# Reading a nanobody interface on a NIPSNAP domain

The surface this nanobody covers combines a helical face, rich in methionine and phenylalanine, with neighbouring beta strands. It belongs to a NIPSNAP domain-containing protein from a Chloroflexota bacterium.

Target sequence: MAIVHRRTFFGKPGEGDKIIALLKQGEKLFIKFGMKYKARILSDYNSGRTDRIIWEWEVSSLGQLDADMEKAMKDPKAGAEFGAWFGKLTPLITHAEVDNLAVK

Starting nanobody: EVQLVESGGGLVQPGGSLRLSCAASGVTFRNSFMGWFRQAPGKGREFVATHMIIKKRDRTNYADSVKGRFTISRDNAGNSVYLQMNSLRAEDTAVYYCLFNPFDFSASSREKPYWGQGTQVTVSS

Predicted complex (target, then binder):
């Protein structure tokens, strides 16, 4: 348990709830294909940054994260399901920020 | 700057074919989500076909409404993506948009979906 991989999704106005729903679906999809991490989805609380959604997961190393994704992609069903899921997500956001944070 | 240049739209009879092209410049692909989306007047932008590359693996996916009629492909360098549209129907009439969304798991980064300007496809007799 060494690294928090954080993805911050900056949603277009009004899309935050759809992004949350898709991230919950994405988390189940990752688990289905063997990518089981301690994870959480965070939204704004009284900061005025509506439609910004954060998805965090803890990994032992970034190399293991890469290896787990490569293993998942050996199953053609994974590529199809990730592709469909990501196709629903990308029109809802303006961009995302990726941070890798060490647990102290 | 990343630029996407779309081409190949036009007017076609029902049952006809068109081939759309999208050339990306200003970026090299490593991990990316590419695809075609379409938008009819008064409707939201909808997914048509996607091509996802993670490491050396690529996978395609299609909306149910186009399966068996449309084929997405890319050139060997991965800088261009194509949509072969066969057996076109009136309901395929829309502006078609190319999407390129690079991503990286191993470094801190900003990931942005890049959209083309769109190309009109009109299917009418």
């Amino acid at each position: 348990m060494a690294i928090v991989h954080r993805r911050t999704f900056f949603g277009k106005p009004g899309e935050g709830d759809k992004i949350i729903a898709l991230l919950k679906q994405g988390e189940k999809l990752f688990i289905k294909f063997g990518m089981k991490y301690k994870a959480r989805i965070l939204s704004d609380y009284n900061s005025g940054r509506t439609d910004r959604i954060i998805w965090e997961w803890e990994v032992s190393s970034l190399g293991q994260l890469d290896a787990d994704m490569e293993k998942a992609m050996k199953d053609p069903k994974a590529g199809a399901e990730f592709g469909a899921w990501f196709g629903k997500l990308t029109p809802l956001i303006t961009h995302a920020e990726v941070d890798n944070l060490a647990v102290k | 700057e990343v630029q996407l240049v779309e081409s190949g739209g036009g007017l076609v009879q029902p049952g006809g074919s068109l081939r759309l092209s999208c050339a990306a410049s200003g970026v090299t692909f490593r991990n990316s989500f590419m695809g075609w989306f379409r938008q009819a007047p008064g409707k939201g932008r909808e997914f048509v076909a996607t091509h996802m590359i993670i490491k050396k693996r690529d996978r395609t996916n299609y909306a149910d409404s186009v399966k068996g009629r449309f084929t997405i492909s890319r050139d060997n360098a991965g800088n261009s993506v194509y949509l072969q549209m066969n057996s076109l129907r009136a309901e395929d009439t829309a502006v078609y948009y190319c999407l390129f969304n690079p991503f990286d798991f191993s470094a801190s980064s900003r990931e942005k979906p890049y959209w083309g300007q769109g190309t009109q496809v009109t299917v009418s007799s």

All structures and binding effects here are computer predictions, not measurements. Residues are numbered sequentially along each chain, not by an antibody scheme. Every edit is in the nanobody, and each mutant is made from, and compared with, the best design so far.

## Ala107Gly and Glu111Leu

Q: What happens when CDR3 takes both Ala107Gly and Glu111Leu?

A: The pair is predicted to be deleterious and is dropped. Ala107 only grazes the target, whereas Glu111 forms a salt bridge with target Arg7, bonds backbone to backbone with Ala96 and rests on Val98. The mutant cannot be placed reliably, so its contacts cannot apportion blame.

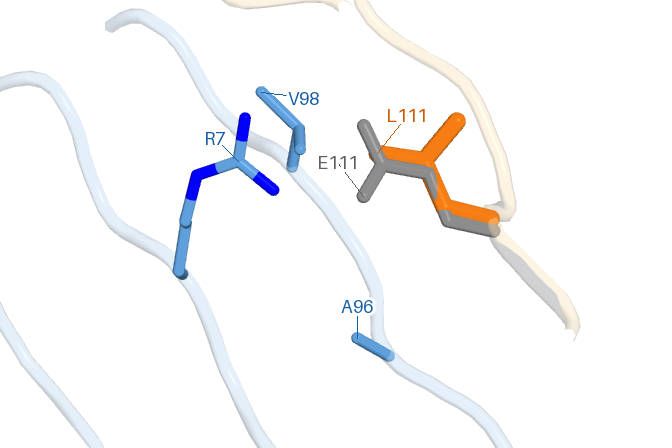
Glu111Leu near target Arg7, Ala96 and Val98, with the old side chain gray, the new one orange and target residues blue. Each close-up shows one of several predicted models, with close polar atoms joined by dashes; the text counts only contacts that most of the models share.

## Phe33Arg

Q: How does Phe33Arg fare in CDR1?

A: The predicted effect is strongly negative, and Phe33 stays. Its ring lies against target Gly83, Phe86, Gly87 and Thr90, where the glycines leave room for a flat side chain. The mutant has no dependable bound model, but a charge probably suits this largely nonpolar patch poorly.

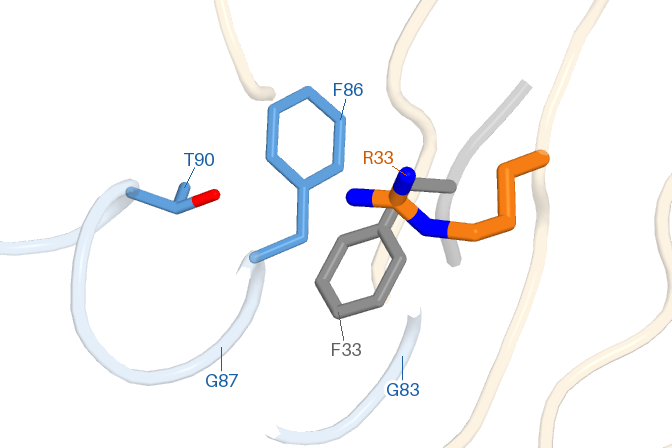
Phe33Arg beside target Gly83, Phe86, Gly87 and Thr90.

## Ile54Tyr

Q: What does Ile54Tyr do in CDR2?

A: It is predicted to be beneficial and is carried forward. Ile54 touches target Met69 and Met73. Tyrosine keeps both, reaches Glu70 and hydrogen-bonds to Asp66. A ring with a polar tip seems well matched to methionines bordered by acids. Framework Phe47 also gains contact with target Ala84 and Gly87.

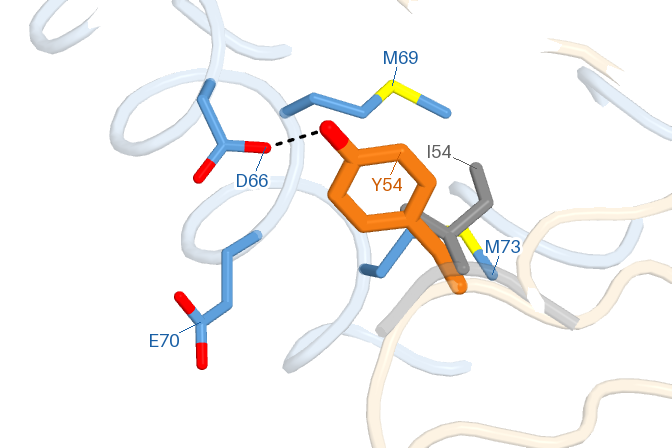
Ile54Tyr with target Asp66, Met69, Glu70 and Met73.

## Glu111Leu

Q: With Tyr54 in place, what does CDR3's Glu111Leu do alone?

A: This mutant is inferior by the score, so Glu111 remains. Leucine preserves the backbone bond to target Ala96 but loses the Arg7 salt bridge and the Val98 contact. Nanobody Lys55 also loses its salt bridge to target Asp66. New hydrogen bonds elsewhere apparently fail to make up for the lost charge pairs.

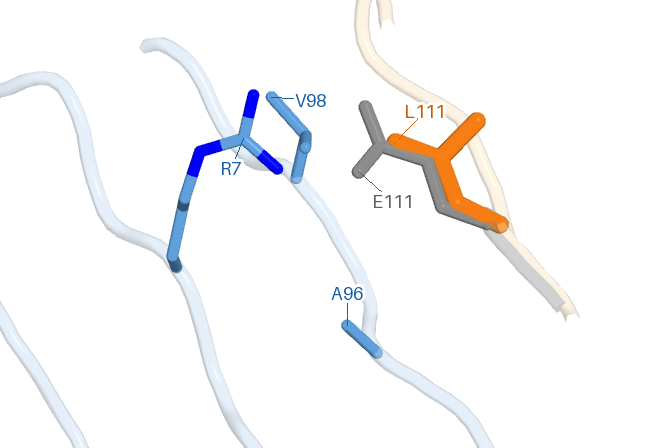
Glu111Leu facing target Arg7, Ala96 and Val98.

## Ser109Leu

Q: What follows from Ser109Leu in CDR3?

A: The predicted effect is negative, and serine is retained. Either residue forms a backbone hydrogen bond with target Val98, so the contacts leave the decline unexplained.

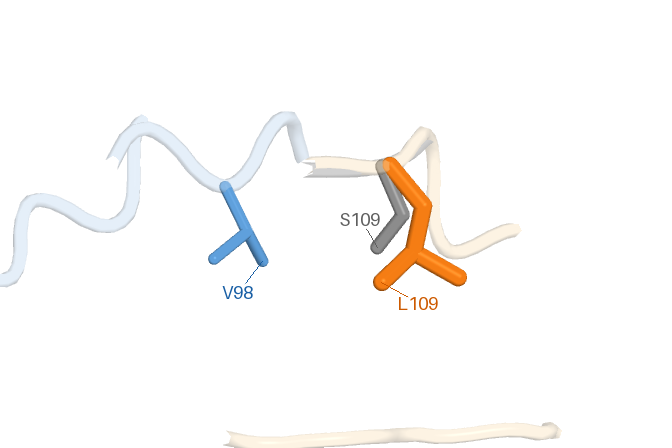
Ser109Leu next to target Val98.

## Met52Phe and Ala107Gly

Q: How do Met52Phe in CDR2 and Ala107Gly in CDR3 fare together?

A: The mutant is superior by the score, and both edits are kept. Met52 lies against target Met73 and Phe86; phenylalanine adds Phe82 and Gly83, plausibly filling this hydrophobic patch better. Gly107, like alanine, only skims target Val98 and Asn100. This mutant alone cannot divide the credit.

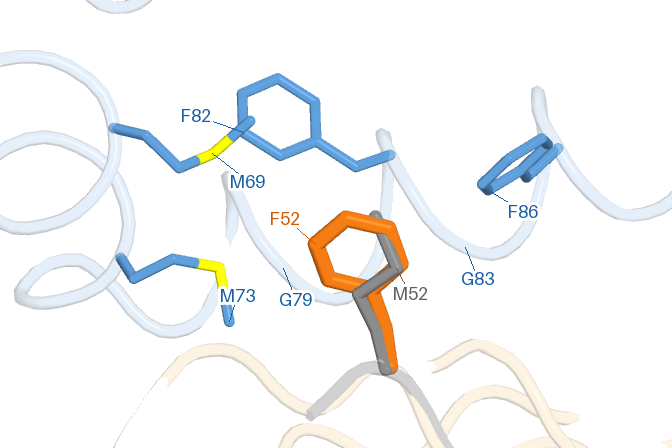
Met52Phe among target Met69, Met73, Gly79, Phe82, Gly83 and Phe86.

## Leu99Val and Ser109Asp

Q: What comes of Leu99Val and Ser109Asp, both in CDR3?

A: The pair is predicted to be neutral and is not adopted. The shorter valine loosens leucine's contact with target Thr90, while nanobody Asn101 gains a hydrogen bond to that threonine. Position 109 now only brushes target Ala96 and Glu97, whether serine or aspartate. Small gains and losses may cancel.

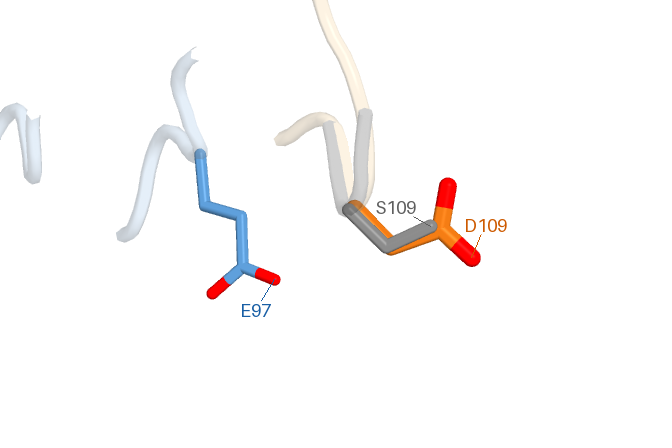
Ser109Asp close to target Glu97.

## Arg57Ser

Q: What is the effect of Arg57Ser in CDR2?

A: The prediction is essentially unchanged, and Arg57 stays. Arginine leans on target Met73 and Lys74, while serine reaches only Met73. Neither the long side chain nor its charge appears essential here.

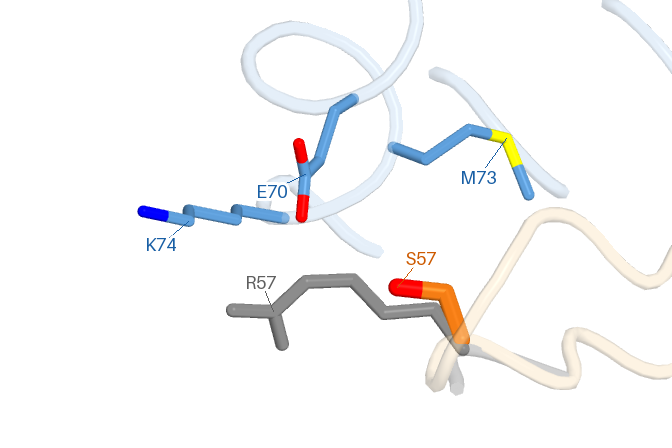
Arg57Ser alongside target Glu70, Met73 and Lys74.

## Thr50Asn and Phe103Arg

Q: How does the design respond to Thr50Asn in CDR2 with Phe103Arg in CDR3?

A: The combination is predicted to be highly deleterious and is discarded. Thr50 makes only glancing contact with target Gly83, as does Phe103 with Arg7 and Phe86, and the mutant yields no trustworthy complex. Arginine might repel target Arg7, or either edit might disturb the loops; the pair cannot tell us.

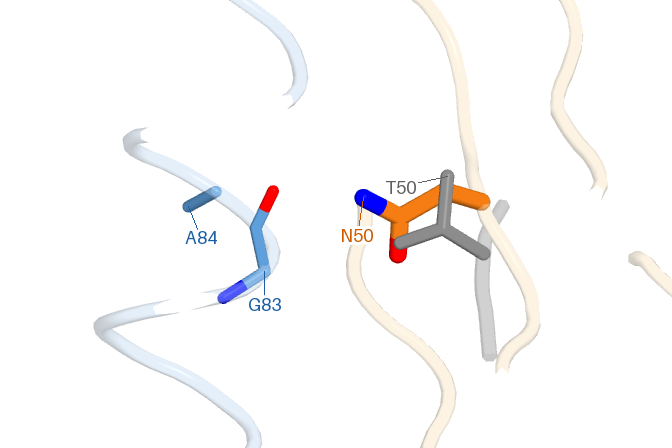
Thr50Asn near target Gly83 and Ala84.

## Ser106Asn

Q: What does Ser106Asn change in CDR3?

A: It makes the design inferior by the score and is set aside. Serine sits lightly by target Val98 and Asn100, asparagine by Leu62 and Asn100. Nanobody Phe105 loses contact with target Asp66, and Lys112 with His95. The loop may shift unfavorably, though other contacts form and the cause is uncertain.

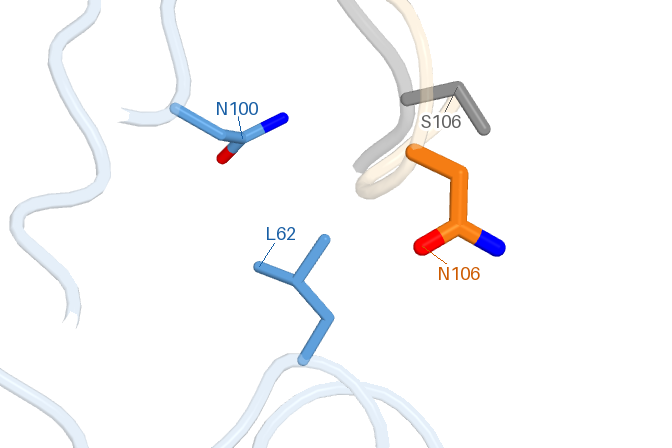
Ser106Asn with target Leu62 and Asn100.

## Phe52Met

Q: What if Phe52Met restores methionine in CDR2 while Gly107 stays?

A: The predicted effect is negative, so Phe52 is kept. Methionine still meets target Phe82 and Phe86 but gives up Met73 and Gly83. This reversal isolates position 52 and shows that the ring contributes, probably by covering more of the patch.

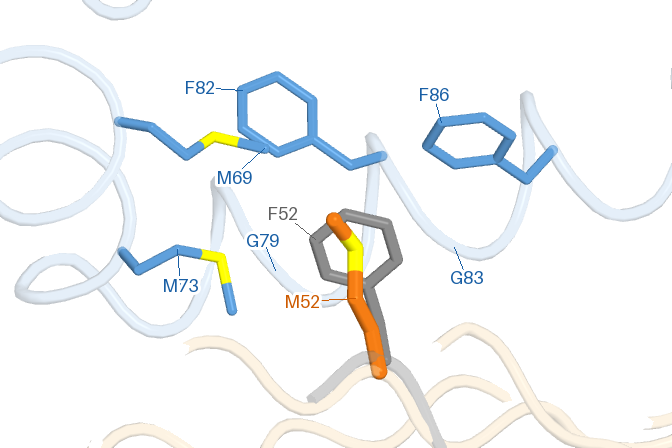
Phe52Met amid target Met69, Met73, Gly79, Phe82, Gly83 and Phe86.

## Phe52Met and Arg57Pro

Q: And if Phe52Met comes with Arg57Pro, also in CDR2?

A: This mutant is far inferior by the score, and neither edit survives. Met52 holds target Met73 and Phe82 but not Gly83 or Phe86. Proline loses arginine's contact with target Lys74 and scarcely reaches Met73. The drop exceeds that of Phe52Met alone, and serine is tolerated at 57, so proline may add a cost by constraining the backbone.

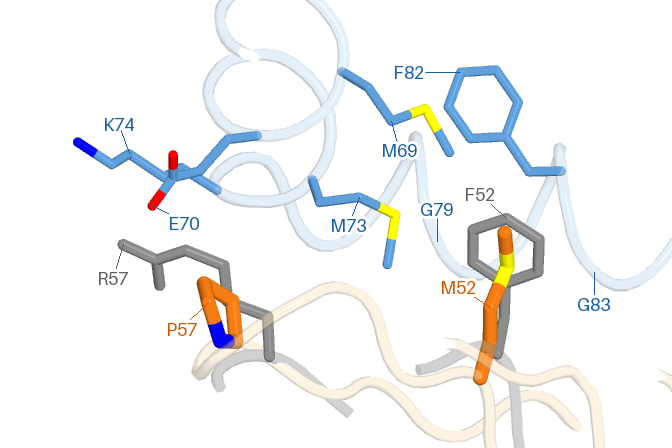
Phe52Met and Arg57Pro with target Met69, Glu70, Met73, Lys74, Gly79, Phe82 and Gly83.

## Arg57Ile and Asn101Tyr

Q: What results from Arg57Ile in CDR2 plus Asn101Tyr in CDR3?

A: The pair is predicted to be beneficial and becomes the best design so far. Isoleucine keeps arginine's contacts with target Met73 and Lys74 without bringing a positive charge near the lysine. Asn101 hardly reaches target Thr90, whereas tyrosine spreads across Phe86, Thr90 and Ile93. Both changes make chemical sense, but neither is tested alone.

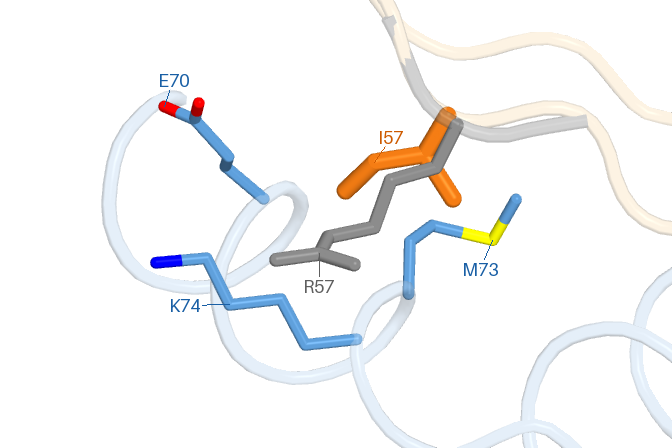
Arg57Ile against target Glu70, Met73 and Lys74.

## Ser108Leu

Q: What about Ser108Leu in CDR3?

A: The predicted effect is neutral, and Ser108 remains. Both side chains merely graze target Val98, so the extra hydrophobic bulk seems to find nothing to fill.

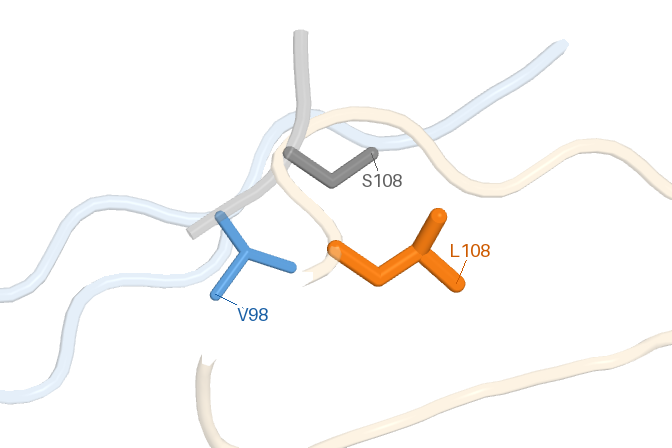
Ser108Leu beside target Val98.

## Lys112Tyr and Pro113Tyr

Q: How does CDR3 take Lys112Tyr together with Pro113Tyr?

A: The predicted effect is strongly negative, and both are rejected. Tyr112 retains lysine's contact with target His95, and Tyr113 adds Thr90 to proline's contact with Ile93. Nanobody Arg110 even gains a salt bridge to target Glu97. However, nanobody Asp104 and Phe105 lose backbone hydrogen bonds to target Arg7 and Asn100, and framework Trp115 leaves target Pro91. Added bulk or the loss of proline's rigidity may reshape the loop.

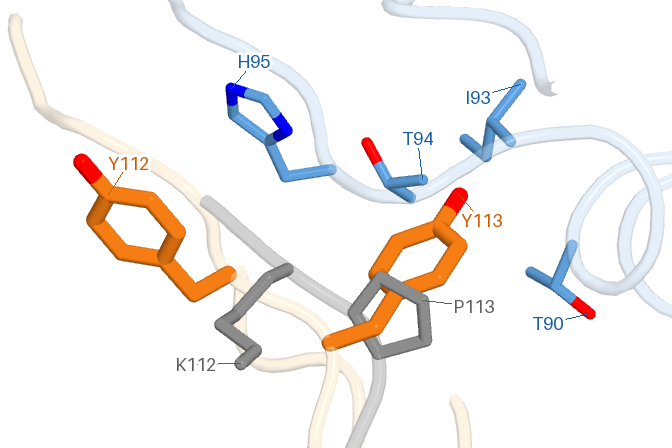
Lys112Tyr and Pro113Tyr by target Thr90, Ile93, Thr94 and His95.

## Arg59Tyr and Gly107Asp

Q: What happens with Arg59Tyr in CDR2 and Gly107Asp in CDR3?

A: The pair is predicted to be deleterious and is not kept. Arg59 hydrogen-bonds to the backbone of target Met73 and Lys74. Tyrosine retains contact with Met73, Pro76 and Gly79 but loses the Lys74 bond. Asp107 stays at the fringe of target Val98 and Asn100, while neighbouring nanobody Phe105 loses its hydrogen bond to Asn100. Either edit could be responsible.

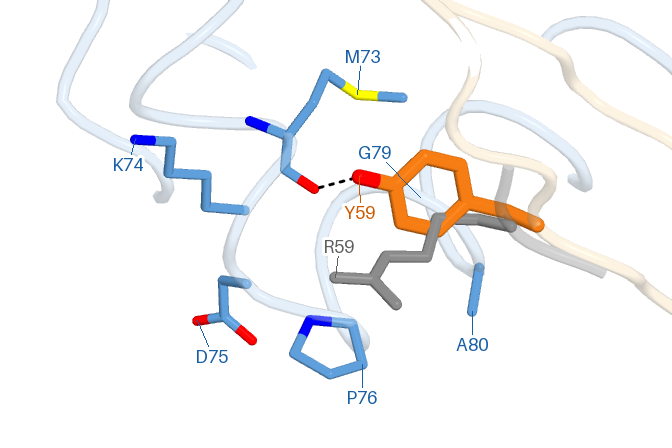
Arg59Tyr near target Met73, Lys74, Asp75, Pro76, Gly79 and Ala80.

## The resulting design

The best design overall carries Met52Phe, Ile54Tyr, Arg57Ile, Asn101Tyr and Ala107Gly. It is far superior to the start by the score, and its interface is predicted with confidence.

Final nanobody: EVQLVESGGGLVQPGGSLRLSCAASGVTFRNSFMGWFRQAPGKGREFVATHFIYKKIDRTNYADSVKGRFTISRDNAGNSVYLQMNSLRAEDTAVYYCLFYPFDFSGSSREKPYWGQGTQVTVSS

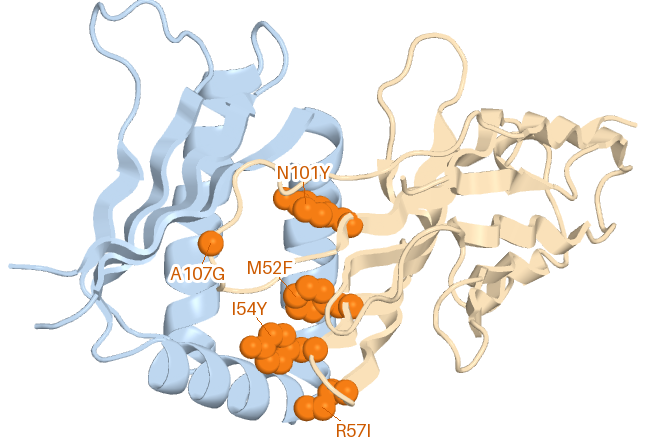
The whole final complex, with the target pale blue, the nanobody pale orange and side chains that differ from the start as orange spheres.

## What this target wants

On the helical face, the predictions favor aromatic side chains: nanobody Phe33 over target Gly83, Phe86 and Gly87, Phe52 against Met73, Phe82 and Phe86, and Tyr54 across the methionines with a hydrogen bond to Asp66. Nanobody Tyr101, on target Phe86, Thr90 and Ile93, and Ile57, beside Met73 and Lys74, are favored as a pair.

Around that core, the models favor keeping specific polar partners. Nanobody Glu111 pairs with target Arg7, and Arg59 bonds to the backbone of Met73 and Lys74. Nanobody Lys55 meets target Asp66 and Glu70, though it is never edited.

The predictions disfavor arginine at nanobody position 33, methionine at 52, asparagine at 106 and leucine at 109 or 111. Proline at 57 is suspect, as are the pairs Thr50Asn with Phe103Arg, Lys112Tyr with Pro113Tyr, and Arg59Tyr with Gly107Asp. Extra bulk appears most useful where it meets a hydrophobic patch and leaves CDR3's backbone bonds intact.